Side-chain requirements for a minibinder against a Blautia transcriptional regulatory protein

A helical tyrosine lay at the centre of the site examined on the target, a transcriptional regulatory protein from Blautia. The starting design, a 68-residue minibinder, met it with both helices and its N-terminal loop. All structures and binding effects described here were computed, not measured.

Target sequence: MIKKVLDGKFSSSISFWNENRIYKSGGGIHMKYVFPEYKENVVLGNGKLQLNPMSYQVIYEGKEIDLTPREFEVLYLLALKPNWVMPKTNIYHSVWGIHYHDNQIPYRTVEYVIWKIRKKMGYDIIETLVNVGYRLKKL

Starting binder sequence: EPFPGLNFSDRDLASQLKLFQDILAALRAMHAAETSSERRAVLQSQIADQEHEVSEVKDVIVKYKAAR

The two are predicted to dock like this:
């Protein structure tokens, strides 16, 4: 479901995983809580990677990994389509769902979050395809 | 290199901090206005997570400056 924030400044699509809506009004940023939708668990590599999107729980190589919600949402997005290369634009819009008036997409935010995931889970979890995007490595 | 795979300027890191702080402020405002105990509990958990995100960015900024 796509939800639109109307305040006369800009509108944004709700993120696929984050039901909070961010909008700009009166020079401030506002959020509105939206009831989350059910999402399915992902299990890859015969259980090597297990993701629960309702609890934001990650189990990797038998260990629970402490990811932030944005880190979890990026990883989950990649895990849903493990053979697909996700462009930075798609990752940003799916996870943050923010459109700014100046039309700048902070690709650096995606790079930063991917870096944090790799720091916590190792550099073999996510593959960079230069000038294309990111893909979950096969498990 | 102190941060393999992270090629960020001071401005890039400051922009990440600002974004994460703005999200935290929005979550706190929603929590302050929310009356449902269930939704307040969800917002409190989200606030704690966002506080951690902000702390992590601040820590990266400190370590990045120290590595110059």
């Amino acid at each position: 479901m796509i939800k639109k924030v109307l305040d006369g400044k800009f509108s944004s699509s709700i993120s696929f995983w984050n039901e909070n809506r961010i909008y700009k009004s009166g020079g401030g940023i506002h959020m509105k809580y939206v009831f989350p939708e059910y999402k399915e668990n992902v299990v890859l590599g015969n259980g090597k990677l297990q993701l629960n999107p309702m609890s934001y729980q990650v189990i990797y190589e038998g260990k629970e990994i402490d990811l932030t919600p944005r880190e979890f949402e990026v990883l989950y997005l990649l895990a849903l389509k493990p053979n697909w290369v996700m462009p930075k634009t798609n990752i940003y819009h799916s996870v943050w769902g923010i459109h700014y008036h100046d039309n700048q997409i902070p690709y650096r935010t995606v790079e930063y979050v991917i870096w944090k995931i790799r720091k916590k889970m190792g550099y073999d979890i996510i593959e960079t395809l230069v000038n294309v995007g990111y893909r979950l490595k096969k498990l | 290199e102190p941060f393999p795979g992270l090629n960020f300027s001071d401005r890039d890191l400051a922009s990440q901090l600002k974004l994460f702080q703005d999200i935290l402020a929005a979550l706190r405002a929603m929590h302050a206005a929310e009356t449902s105990s269930e939704r307040r509990a969800v917002l409190q958990s989200q606030i704690a997570d966002q506080e951690h995100e902000v702390s992590e960015v601040k820590d990266v900024i400190v370590k990045y400056k120290a590595a110059r």

That tyrosine, target Y112, shared its helix with target R108, T109, W115 and K116. Each trial modified the best design so far, termed the incumbent, and was judged against it; substitutions were carried forward only where stated. Residues belong to the binder unless marked as the target's.

(1) L6M+D12Q altered the loop residue L6, which rested on target Y112 and W115, and D12 in helix 1, which formed a salt bridge with target R108. In prediction, the mutant looked like a step backward. No reliable bound arrangement emerged. Loss of the charge pair was a plausible cause, although the methionine may have contributed.

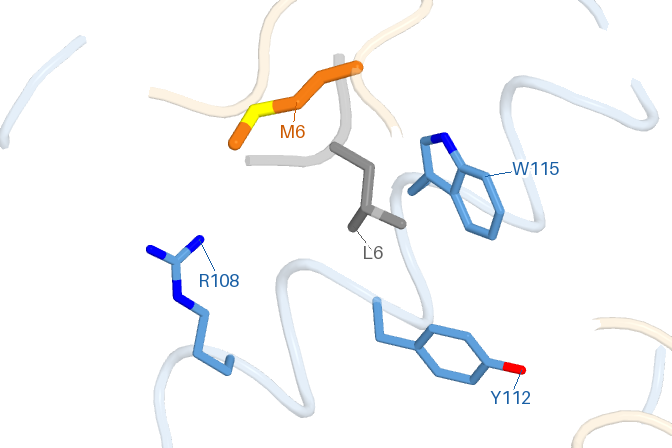
L6M beside target R108, Y112 and W115, with the old side chain gray, the new one orange and target residues blue. Each close-up shows one of several predicted models, with close polar atoms joined by dashes; the discussion ignores those that don't recur across predictions.

(2) D12H replaced only the aspartate paired with target R108. Against the target, it made for a far worse predicted binder. The variant could not be placed with confidence. Histidine, bulkier and mostly neutral, probably offered the arginine neither the charge nor the shape of a carboxylate.

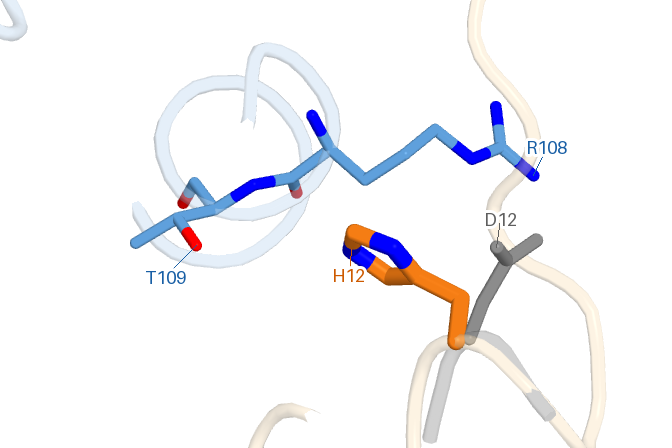
D12H laid onto the earlier design's pose, beside target R108 and T109.

(3) F8Q+E53D changed a loop phenylalanine lying against target R108, E111 and Y112, and a helix 2 glutamate that hydrogen-bonded to target T68 and paired with target K116. Modelling suggested much poorer binding. The resulting pose was uncertain. Removing the ring or shortening the acid's reach could each have been responsible.

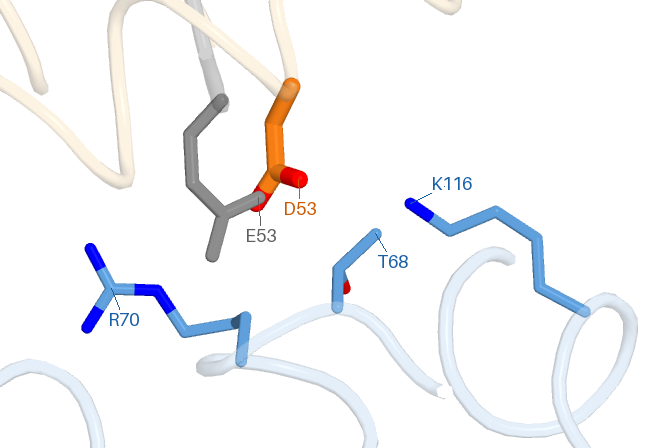
E53D with target T68, R70 and K116.

(4) P2E+R39H replaced a loop proline lacking any steady target contact and a helix 2 arginine that lay against target Y33. The modelled mutant looked like an improvement and became the incumbent. E2 grazed target W115 and K119, and H39 met target F35, while Q16 gained contact with target Y112 and L6 lost it. Less positive charge may have suited this basic surface, but neither substitution could be credited alone.

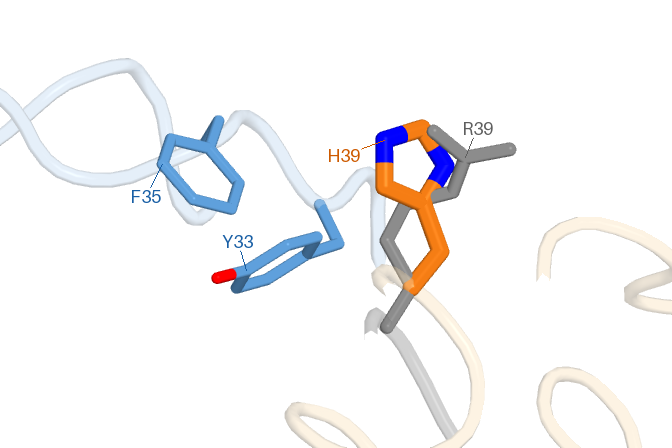
R39H with target Y33 and F35.

(5) Q16I replaced a helix 1 glutamine that hydrogen-bonded to target T109 and packed against it and target Y112. The substitution made for a better predicted binder and was carried forward. I16 gave up the hydrogen bond but lay against target R108, T109 and Y112. Covering their nonpolar portions with a branched hydrocarbon was apparently worth more than the polar interaction.

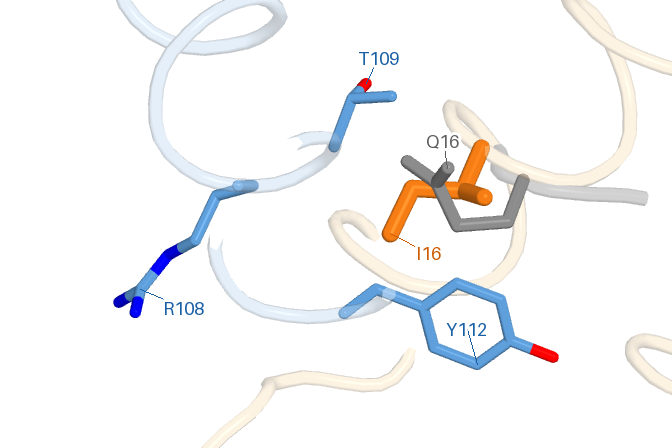
Q16I with target R108, T109 and Y112.

(6) D12Q, now alone, put a neutral amide in place of the aspartate bridged to target R108. The calculation suggested poorer binding. Q12 still touched the arginine, but the salt bridge was gone, implying that charge mattered here beyond simple contact.

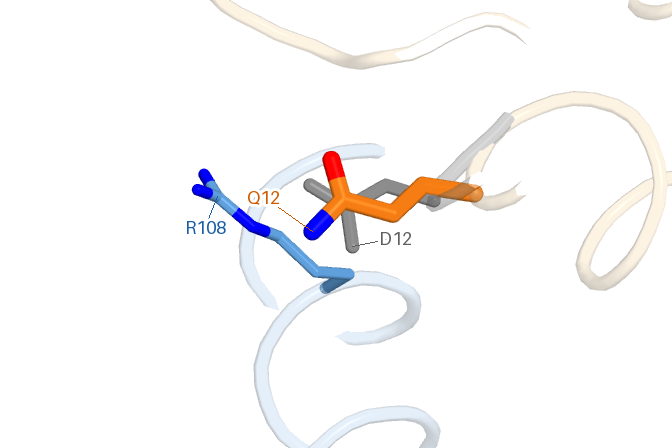
D12Q with target R108.

(7) E56R reversed the charge of a helix 2 glutamate that formed salt bridges with target K116 and K120 while lying near the like-charged target E71. In prediction, the mutant looked like a large step backward. No dependable pose was obtained. Repulsion from the lysines probably outweighed any attraction to the neighbouring acid.

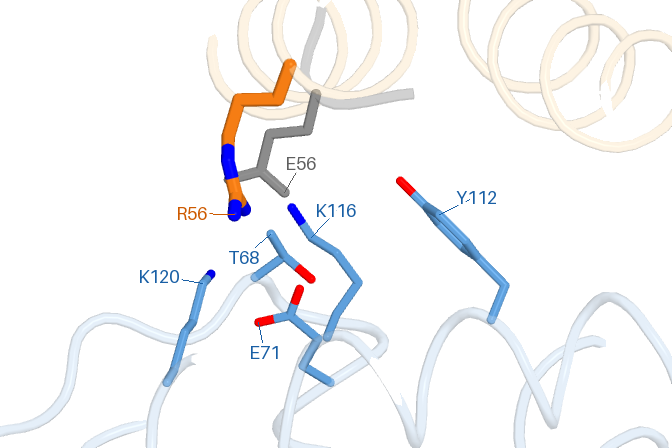
E56R laid onto the earlier design's pose, near target E71, K116 and K120.

(8) A26R lengthened a helix 1 alanine that sat against target M31. It made for an essentially unchanged predicted binder, and the incumbent stood. The binder shifted, and R26 found no steady partner. The alanine's contact may have been minor, or the shift may have compensated for its loss.

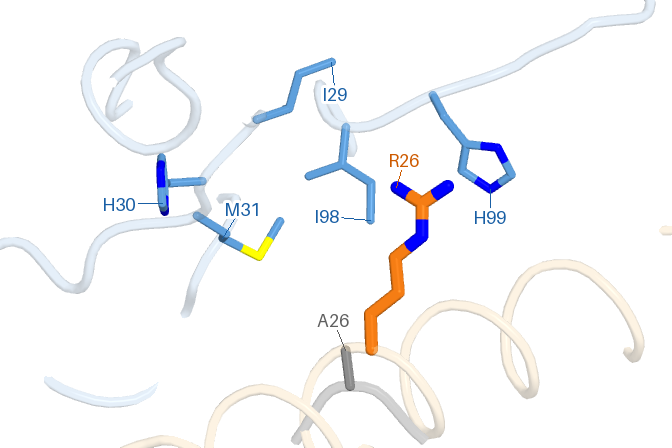
A26R near target I29, M31 and I98.

(9) F8Y+E56Q added a hydroxyl to the ring lying on target R108, E111 and Y112, and neutralised the partner of target K116 and K120. Modelling suggested poorer binding. Y8 stayed against target R108 and hydrogen-bonded to target E111 but left target Y112, while Q56 held only a hydrogen bond to target K116. Among other adjustments, F3 reached target Y112 and H39 lost target Y33. Either reduced ring packing or the missing salt bridges could explain the decline.

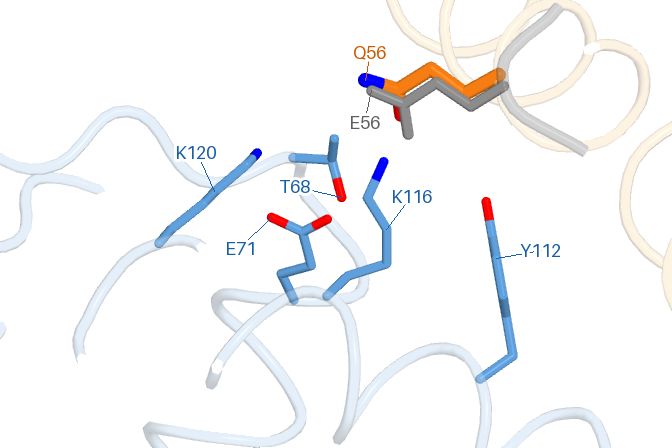
E56Q with target E71, K116 and K120.

(10) F8P+D49S removed the same ring from target R108, E111 and Y112, together with a helix 2 aspartate resting on target P69. The modelled mutant looked like a major setback. Its position on the target was unresolved. Proline may have both vacated the aromatic site and distorted the loop, though an effect of the serine could not be excluded.

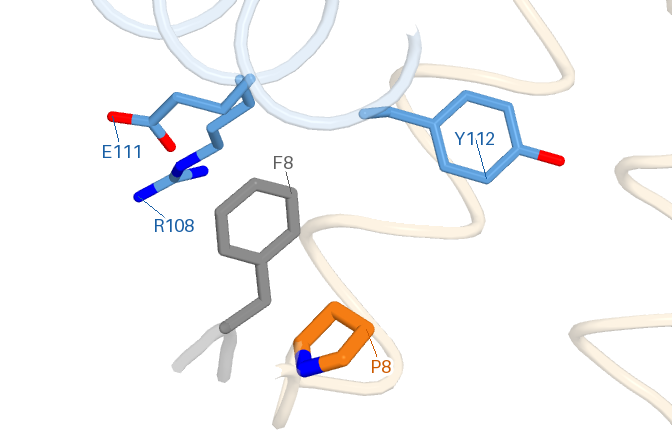
F8P with target R108, E111 and Y112.

(11) D49E extended the acid beside target P69 by a methylene group. Predicted binding was about the same, and the substitution was not kept. E49 still touched the proline, while E53 exchanged its hydrogen bond to target T68 for a salt bridge with target R70. Position 49 seemed to accommodate either length.

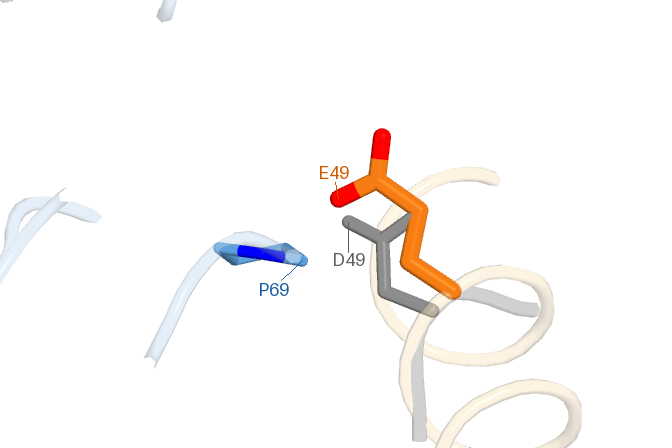
D49E with target P69.

(12) M30Y+E53H placed rings at M30 in helix 1, which lay along target M31, K32 and Y33, and at E53, which hydrogen-bonded to target T68 and touched target R70. The calculation suggested far poorer binding. No trustworthy pose resulted. Losing an acid near the arginine, or a flexible methionine, might have accounted for this.

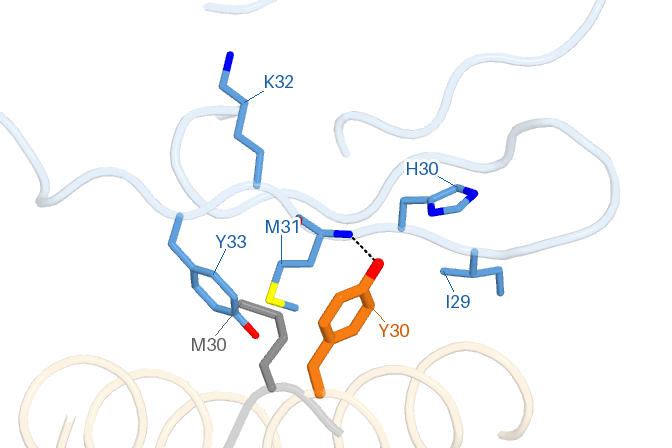
M30Y with target M31, K32 and Y33.

(13) L19F+E56I enlarged a helix 1 leucine that only brushed target I29, Y92 and T109, and removed the acid facing target K116 and K120. In prediction, the mutant looked like a step backward. In a shifted pose, F19 nestled among target Y92, W96, I98, P106 and T109, I56 merely grazed target T68, and E53 left that threonine to pair with target R70. The lost lysine bridges may have outweighed the added packing, although the effect of F19 alone remained unknown.

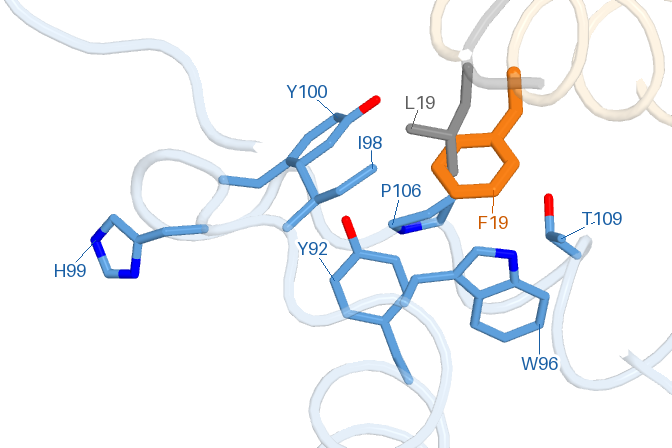
L19F among target Y92, W96, I98, P106 and T109.

(14) M30F+E53Y again replaced the methionine on target M31, K32 and Y33 and the glutamate beside target T68 and R70. The pair made for a much worse predicted binder. The complex could not be modelled confidently. As in trial 12, crowding or lost charge was plausible, but the positions could not be separated.

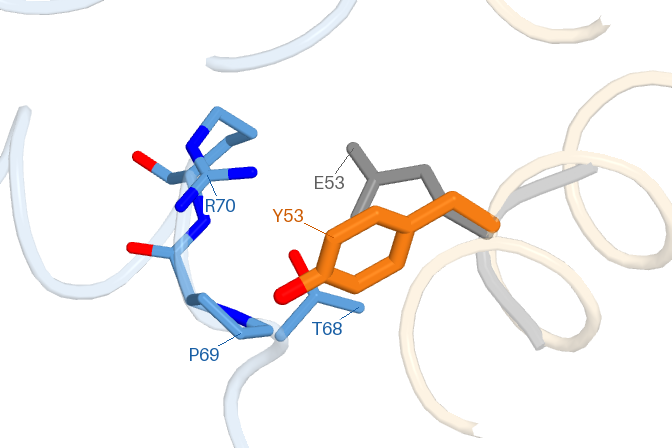
E53Y laid onto the earlier design's pose, beside target T68, P69 and R70.

(15) D12E+I16K lengthened the acid paired with target R108 and put a lysine where isoleucine covered target R108, T109 and Y112. Modelling suggested much poorer binding. No convincing placement was found. A positive charge on a nonpolar patch beside an arginine was a likely liability, although the longer acid may also have fitted badly.

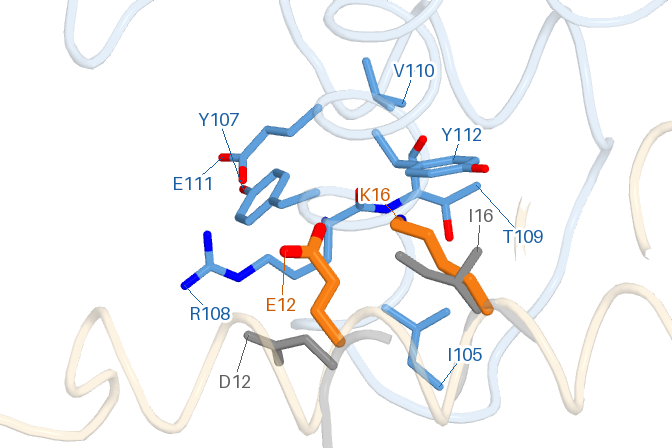
D12E+I16K laid onto the earlier design's pose, near target R108, T109 and Y112.

(16) E56A+V60I truncated the partner of target K116 and K120 and enlarged a helix 2 valine touching target Y112 and W115. The modelled mutant looked like a step backward. I60 kept the valine's partners, whereas A56 only skimmed target Y112 and K116. New contacts of I23 with target M31 and Q46 with target Y33 apparently did not make up for the missing salt bridges.

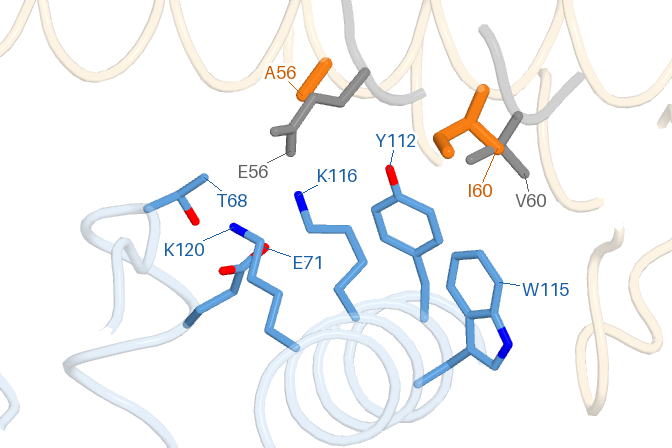
E56A+V60I with target Y112, W115, K116 and K120.

(17) V57H replaced another helix 2 valine lying against target Y112. It made for a comparable predicted binder, and the incumbent was retained. H57 preserved the packing and hydrogen-bonded to the tyrosine, while E53 gained a salt bridge with target R70. The cost of withdrawing polar groups from water may have cancelled these gains.

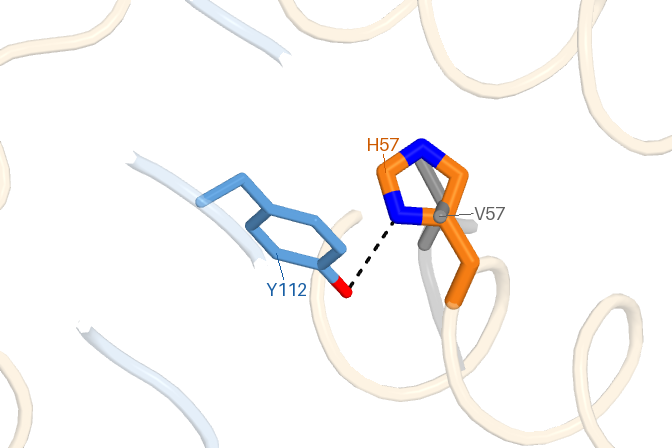
V57H with target Y112.

(18) I23W+V60F enlarged a helix 1 isoleucine that scarcely reached target I22, M31 and W96, and the valine on target Y112 and W115. The calculation suggested far better binding, and the variant became the incumbent. The pose shifted, with W23 settling against target I22, W96 and I98 and F60 retaining the valine's partners. L19 gained target W96 and I98, L6 gained target E111, and V42 lost target Y33. The larger rings probably filled these hydrophobic surfaces more completely, but neither was tested alone.

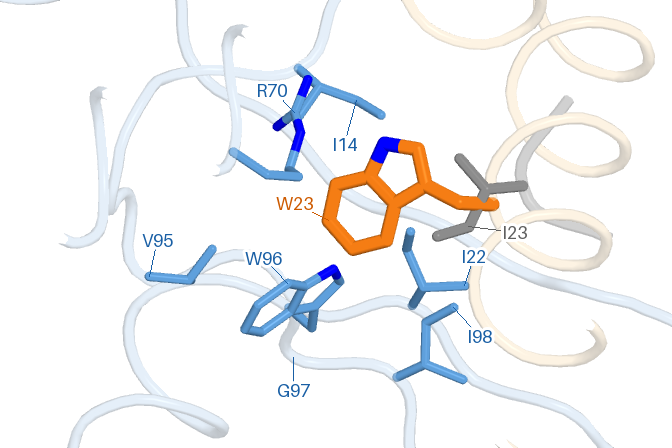
I23W with target I22, W96 and I98.

The best design overall carried P2E+Q16I+I23W+R39H+V60F. It was predicted to bind far better than the starting design, with a confidently modelled interface.

Final binder sequence: EEFPGLNFSDRDLASILKLFQDWLAALRAMHAAETSSEHRAVLQSQIADQEHEVSEVKDFIVKYKAAR

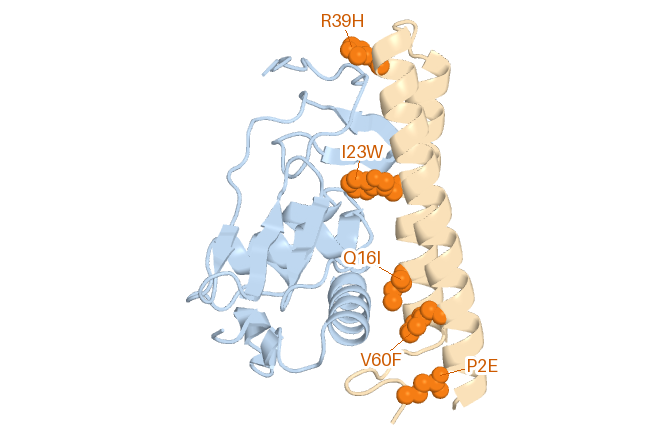
The whole final complex, with the target pale blue, the binder pale orange and side chains differing from the start as orange spheres.

The predictions favored hydrophobic coverage of the helix bearing target Y112 and W115, supplied by F3, L6, F8, I16, F20, V57 and F60. The clearest case was position 16, where isoleucine alone outperformed a hydrogen-bonding glutamine. A second patch, around target W96 and I98, received L19 and W23, and large aromatics at positions 23 and 60 were favored as a pair. E2 and H39 likewise helped only as far as a joint test could show, and neither held a steady contact in the final model.

Around this core, the predictions favored acids facing the target's basic residues: D12 for target R108, E56 for target K116 and, less certainly, E53 for target T68 and R70. The changes to avoid were neutralising position 12 and removing or reversing the charge at 56. Paired substitutions also argued against replacing F8 or E53, placing lysine at 16, or putting a ring at 30. Positions 26, 49 and 57 each tolerated the alternative tried, without predicted benefit.